Design review of a nanobody against a DUF1033 family protein from Bacillales

Target sequence: MYEVIYMKADYEPWWMFEGWEEKVRHRQSFDNSEEATDYFERLLHEFRGKYENEAVKKEVFYAFWTEREKVFCEGCDEDLQVYHGIMLLLQKEGGY

Starting nanobody sequence: EVQLVESGGGLVQAGGSLRLSCVASGISSSLDVMAWYRQPPGNERDWVATIFYLGTYLADSVKGRFTVSRDNAKNTLYLQMNSLEPEDTATYYCWDIFLDIWGQGTLVTVSS

In silico complex, binder last:
């Protein structure tokens, strides 16, 4: 099963820190890898039209952001950069 | 300020059909990517469908039974649900990915 995941967090999606699953905003599951890849690339296209900053890791982790979008971190007592993360993952039993 | 309002839910017998609407209120042309989700009683929200400006994608569990469409002139997203089954019972939500907002939901109950 392939999943396309949109998450919104104060870190890039490739870190996958503990609790990252709670940052997921949108999740789509596909049995077919071609359909999943098509969906993924379509979503990337839309985000490129909205956000000026982009970074990629391992071809399947994308981060999008705009400098002005920050979130206050009470534990840090500072504002952190918000990242819109889009990932293509192969879902396996117990993980990927 | 934009709000999403779902409507069209109700009680329907298995095999029946319903059409849900999601109306965006407010001044916005940023409804480029919209989605339907559903939350069965006691469960998490599950993805149902996504519509891009060009193209639609459906969850495997609803392919062939559900269709998504939009009317940009009315800022309205539709979900046409056919051949309804009891497992389709849920509160249905629309969601705008870029505004990151949800509607209040509309309850669909499918009786056997």
């Amino acid at each position: 099963m392939y999943e396309v995941i949109y998450m919104k967090a104060d870190y890039e999606p490739w870190w996958m820190f503990e609790g990252w699953e709670e940052k997921v905003r949108h999740r789509q599951s596909f049995d077919n890898s071609e359909e999943a890849t098509d969906y993924f690339e379509r979503l990337l296209h839309e985000f490129r039209g909205k956000y000026e900053n982009e970074a990629v890791k391992k071809e399947v982790f994308y981060a999008f952001w705009t400098e002005r979008e920050k979130v206050f971190c009470e534990g840090c007592d500072e504002d952190l950069q918000v990242y819109h993360g889009i990932m293509l993952l192969l879902q396996k039993e117990g993980g990927y | 300020e934009v709000q999403l309002v779902e409507s069209g839910g109700g009680l329907v017998q298995a095999g029946g059909s319903l059409r849900l609407s999601c109306v965006a209120s407010g001044i916005s042309s940023s409804l480029d990517v919209m989605a339907w989700y559903r939350q069965p009683p006691g469960n998490e929200r599950d993805w149902v469908a996504t519509i891009f400006y060009l193209g639609t994608y459906l969850a495997d569990s609803v392919k062939g039974r559900f269709t998504v469409s939009r009317d940009n002139a009315k800022n309205t997203l539709y979900l046409q649900m056919n051949s309804l089954e009891p497992e389709d019972t849920a509160t249905y939500y629309c969601w705008d990915i870029f505004l990151d907002i949800w509607g209040q939901g509309t309850l669909v109950t499918v009786s056997s």

The site combined a helical face of the target, including E35, D38, Y39, R42, L43, E46, F47 and K50, with strand residues Y6, R25, H26, Q28 and F30. In the starting binder, CDR2 lay along the helical face, while CDR3 reached from target F47 to the strands. Numbering runs sequentially along each chain and follows no antibody scheme.

All structures and effects on binding were computed rather than measured. Mutations always refer to the binder, and each trial was compared with the parent sequence, the best design at that point.

Introduced in trial 1, Y57V/I97Y/F98H was a predicted setback for binding. In CDR3, Y97 added hydrogen bonds to target Q28 and Y39, but H98 kept only target K50, losing E46, F47 and Y51. In CDR2, V57 gave up target E35 and D38. These losses may have outweighed the new bonds.

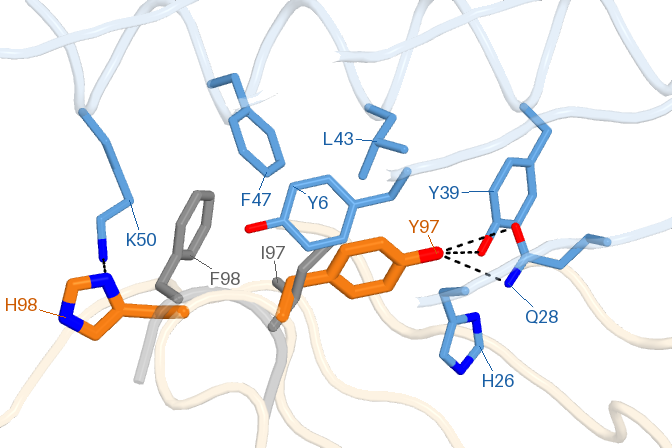
I97Y and F98H near target Q28, Y39, F47 and K50, with old side chains gray, new ones orange and target residues blue. Only one of the repeated predictions is pictured each time, with dashes for its possible hydrogen bonds; the text goes by what most predictions agree on, which may be fewer bonds.

The trial 2 variant, L54Y/Y57I/W95Q, showed a large loss of predicted affinity. It removed the tyrosine that hydrogen-bonded to target D38 and the CDR3 tryptophan that rested on target H26. No reliable pose emerged, so the new contacts were unknown.

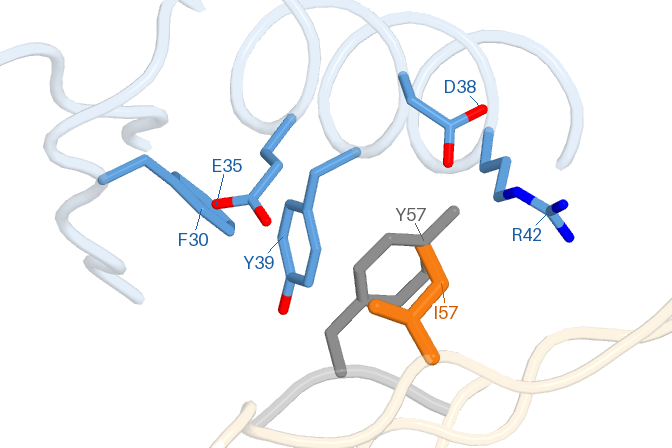
Y57I beside target E35, D38, Y39 and R42.

For F52L/L54F/F98Y in trial 3, the modelled consequence for complex formation was a large loss. Binder F52, in CDR2, had sat against target Y39, R42, L43 and E46, a surface that leucine might cover less fully. The variant could not be placed with confidence.

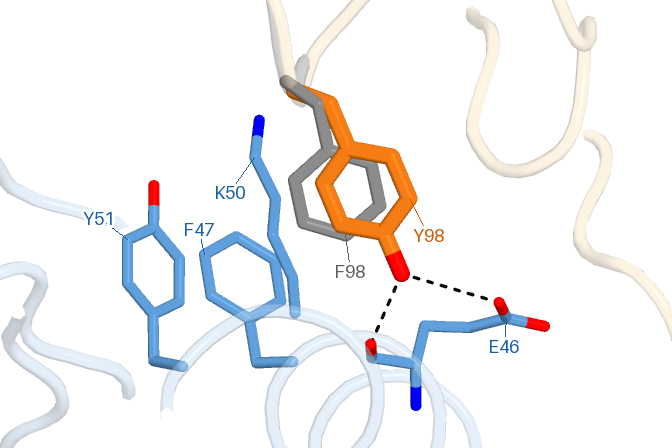
F98Y among target E46, F47, K50 and Y51.

Trial 4 introduced D32I/F52V/F98W, and what followed was a steep decline in predicted binding. It removed the CDR1 charge paired with target K50 and resized both phenylalanines that touched target E46. The binding pose became uncertain.

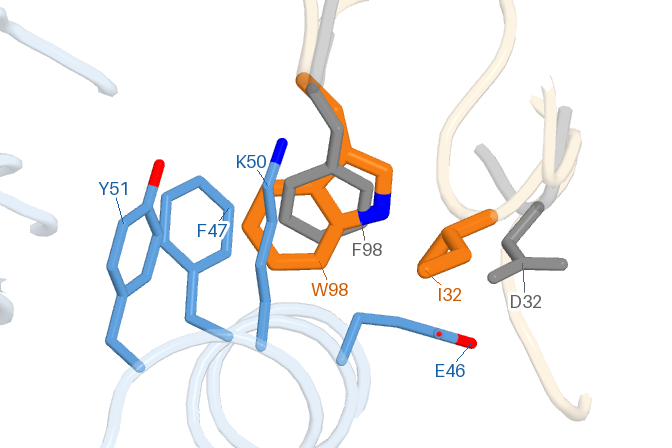
F98W and D32I near target E46, F47 and K50.

T50M/Y57V/D100W, in trial 5, was expected to make a much worse binder. Three polar partners were replaced together: T50 had hydrogen-bonded to target Y39, Y57 to target D38, and D100 had formed a salt bridge with target R25. No dependable structure showed what took their place.

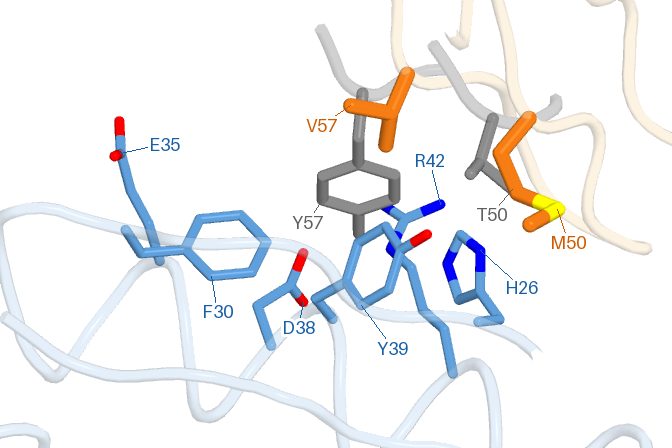
Y57V and T50M near target F30, D38 and Y39.

The computed change in binding for D32W/F52Y/Y57V in trial 6 was a large decrease. A hydroxyl added at binder position 52 might have crowded the target helix, but the partners of target K50 and D38 were also gone, and the pose was unresolved.

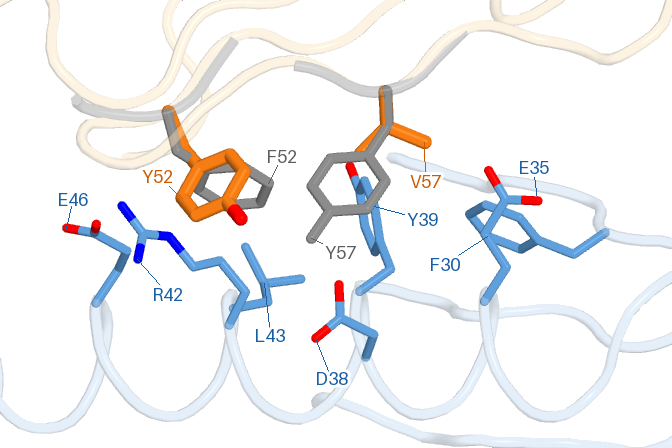
F52Y and Y57V, overlaid on the parent pose, near target D38, Y39, R42 and E46.

Introduced in trial 7, A35S/L54E/I97L was a predicted improvement for binding, and it became the parent sequence. The contacts did little to explain why. L97 lay against target Y6 and F47 as isoleucine had, E54 kept the backbone hydrogen bond to target R42, and CDR1 position 35 lost a marginal contact with target H26. A negative charge near that arginine, or a better fit of leucine, may have helped.

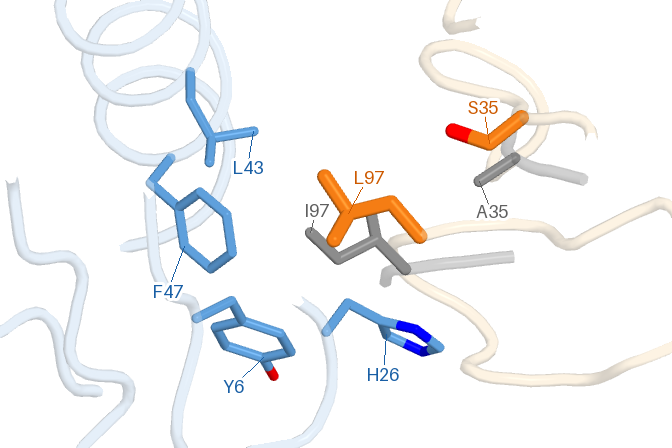
I97L and A35S near target Y6, H26 and F47.

The trial 8 variant, F52Q/F98N/D100M, lost much of its predicted affinity. Polar amides replaced the two rings that had covered the target helix between Y39 and K50, and methionine could not form the salt bridge to target R25. Lost hydrophobic packing was a plausible cause, though no credible pose was available to check.

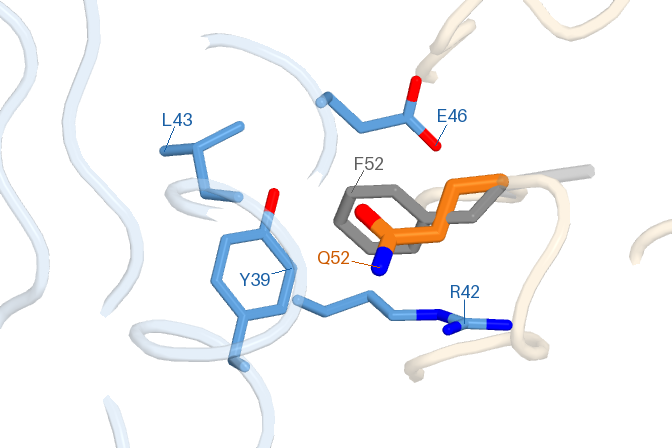
F52Q, overlaid on the parent pose, among target Y39, R42, L43 and E46.

For V33F/T56A/Y57V in trial 9, the predicted effect on complex formation was a heavy loss. In CDR1, V33 had fitted against target E46, where phenylalanine may have been too bulky. Binder T56 had made no lasting contact, whereas Y57 had spanned target E35 to R42. The variant's placement was uncertain.

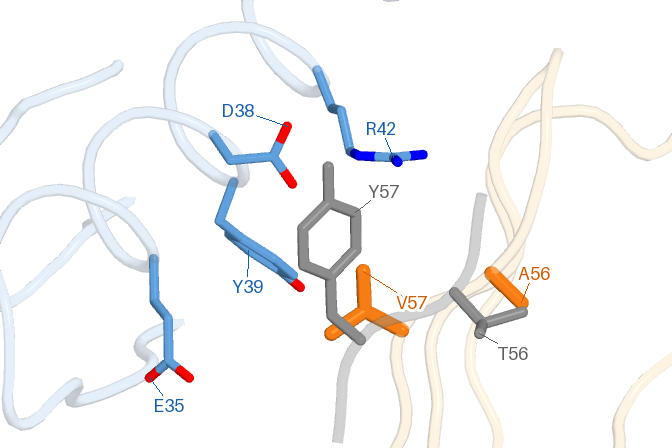
Y57V and T56A near target E35, D38, Y39 and R42.

Trial 10 introduced V33F/Y53T/T56A, and the result was a sharp decline in modelled binding, again without a trustworthy pose. Binder Y53 had only grazed target E46. Suspicion fell on V33F and T56A, shared with the previous trial, but neither was tested alone.

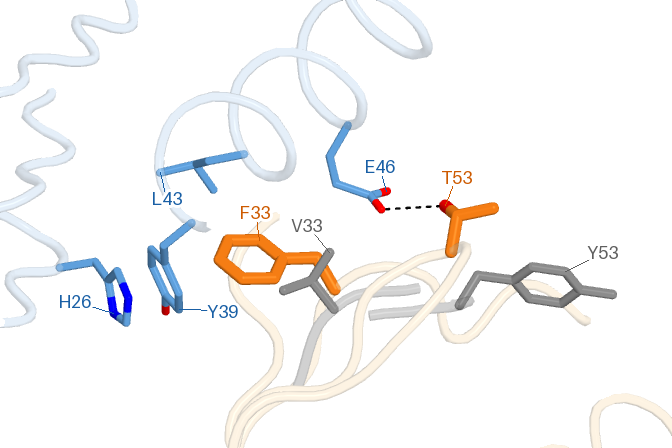
V33F and Y53T near target L43 and E46.

Y53T/Y57V/D100Y, in trial 11, was predicted to make a far better binder and became the parent sequence. In CDR2, T53 formed both backbone and side-chain hydrogen bonds with target E46, whose carboxylate suits a hydroxyl donor. In CDR3, Y100 traded the salt bridge for packing on target R25, a common arrangement for an aromatic ring and arginine. V57 retained target Y39 and R42 while losing E35 and D38, and binder L97 gained target H26. Both Y53T and Y57V had appeared in losing variants, so those losses had not ruled them out.

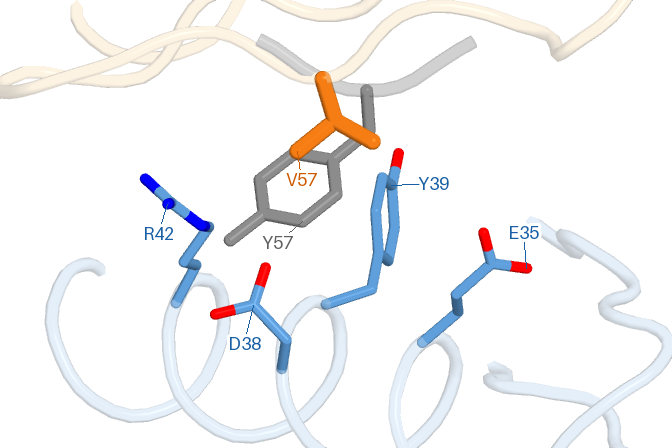
Y57V beside target E35, D38, Y39 and R42.

The predicted change in binding for T53V/L97F/Y100N in trial 12 was a large decrease. Lacking a hydroxyl, V53 lost the side-chain hydrogen bond to target E46, though it kept the backbone one. F97 reached target L43 but left Y6 and F47. N100 still touched target R25, with less surface to offer than a ring.

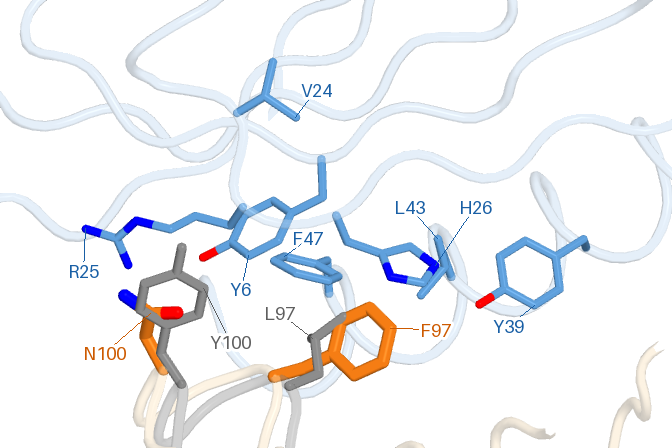
L97F and Y100N near target Y6, R25, H26, L43 and F47.

Introduced in trial 13, T53S/L97I/Y100D was a major setback for predicted binding. S53 preserved both hydrogen bonds to target E46, I97 lost target H26, and framework W47 lost target F30. D100 formed salt bridges with target K8 and R25, suggesting that charge pairing did not make up for the lost packing.

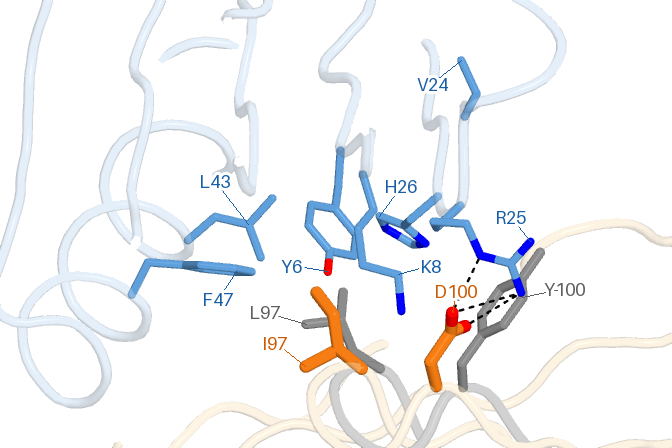
L97I and Y100D near target Y6, K8, R25 and H26.

The trial 14 variant, V33L/L97I/Y100D, showed a large drop in computed affinity. L33 added target L43 to its contacts, but I97 held only target Y6, losing H26 and F47. D100 again replaced ring packing with a salt bridge to target R25. A looser CDR3 fit may have been responsible.

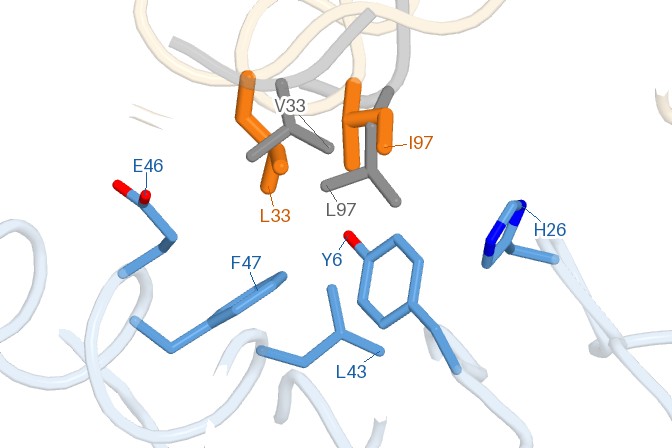
L97I and V33L near target Y6, L43, E46 and F47.

For V33L/T53S/Y100D in trial 15, the modelled consequence for complex formation was a large loss. L97 was retained, S53 kept the bonds to target E46, and L33 again reached target L43. This pointed toward the exchange of tyrosine for aspartate at target R25, without isolating it.

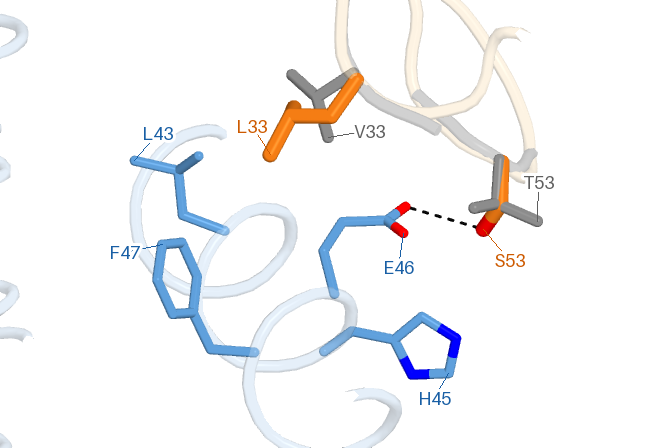
V33L and T53S near target L43, H45 and E46.

Trial 16 introduced T53N/G55W/L97W, and predicted binding declined steeply. W55 lay on target R42 and W97 added target L43, but the pose shifted. N53 merely brushed target E46, and binder E54 and V57 both lost target R42. The two bulky rings may have displaced CDR2.

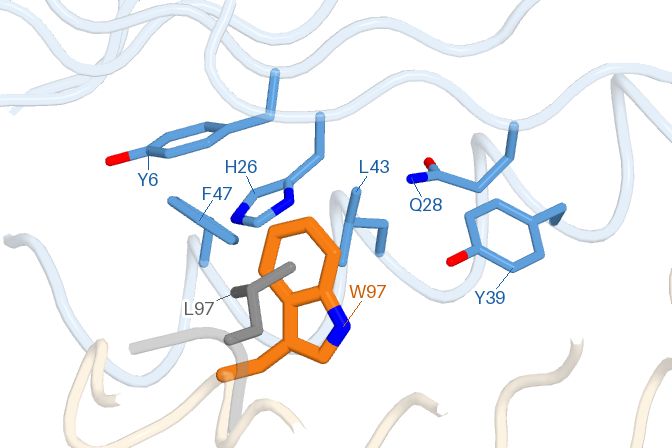
L97W among target Y6, H26, L43 and F47.

V33A/L97K/Y100V, in trial 17, was expected to bind far more weakly. It put a charge where leucine had met target Y6, H26 and F47, and shrank the partners of target E46 and R25. Burying lysine is usually costly, but the pose was too uncertain to confirm this.

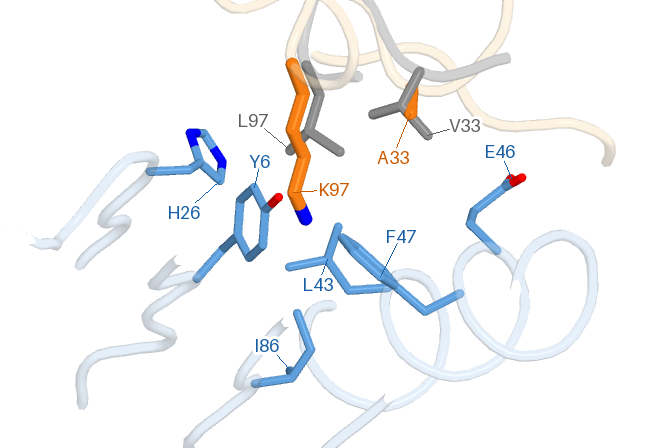
L97K and V33A, overlaid on the parent pose, near target Y6, H26, E46 and F47.

The computed change in binding for V57Q/L97I/Y100D in trial 18 was a large decrease. Q57 hydrogen-bonded to the target backbone but lost target R42, I97 exchanged target H26 for L43, and D100 paired with target K8 and R25. Added polar contacts again seemed a poor substitute for the parent's packing.

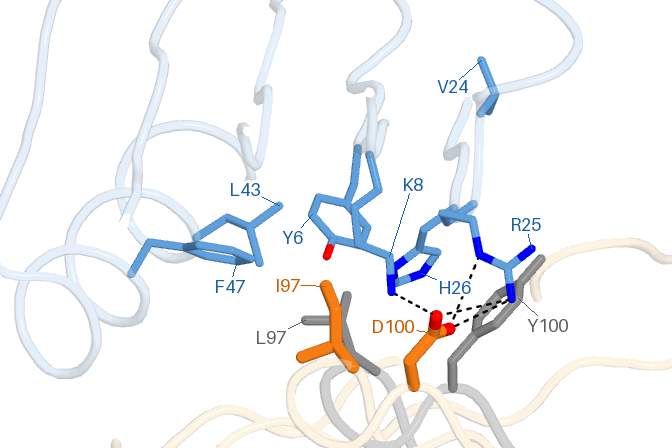
L97I and Y100D near target K8, R25, L43 and F47.

The best design came from trial 11 and carried A35S/Y53T/L54E/Y57V/I97L/D100Y. Its predicted binding was far better than that of the start, and its interface was modelled with confidence.

Final sequence: EVQLVESGGGLVQAGGSLRLSCVASGISSSLDVMSWYRQPPGNERDWVATIFTEGTVLADSVKGRFTVSRDNAKNTLYLQMNSLEPEDTATYYCWDLFLYIWGQGTLVTVSS

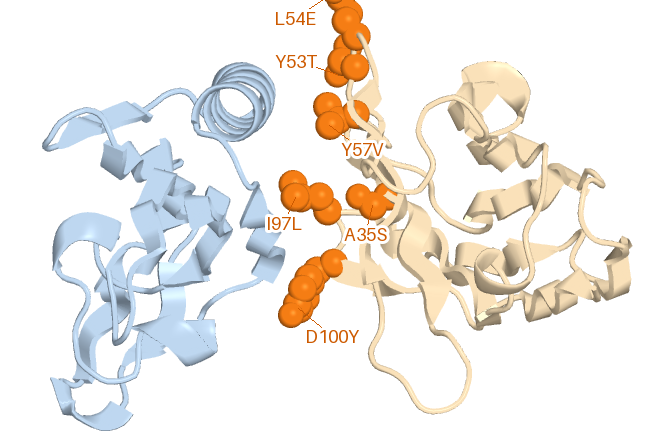
The final complex, with the target pale blue, the binder pale orange and side chains changed from the start as orange spheres.

The predictions favored phenylalanine at binder positions 52 and 98, covering the target helix from Y39 to K50; every variant that altered either fared worse. They also favored threonine at 53 to hydrogen-bond with target E46, leucine at 97 against target Y6, H26 and F47, and tyrosine at 100 on target R25. Valine sufficed at binder positions 33 and 57. Supporting contacts came from T50 on target Y39, E54 on target R42, W95 on target H26, and the framework, with W47 on target Q28 and F30 and K63 paired with target E35.

The predictions disfavored variants with aromatic residues or lysine at binder position 97, phenylalanine at 33, or a return to aspartate at 100, even when it added a salt bridge. Because mutations always came in groups, each of these preferences remained an inference.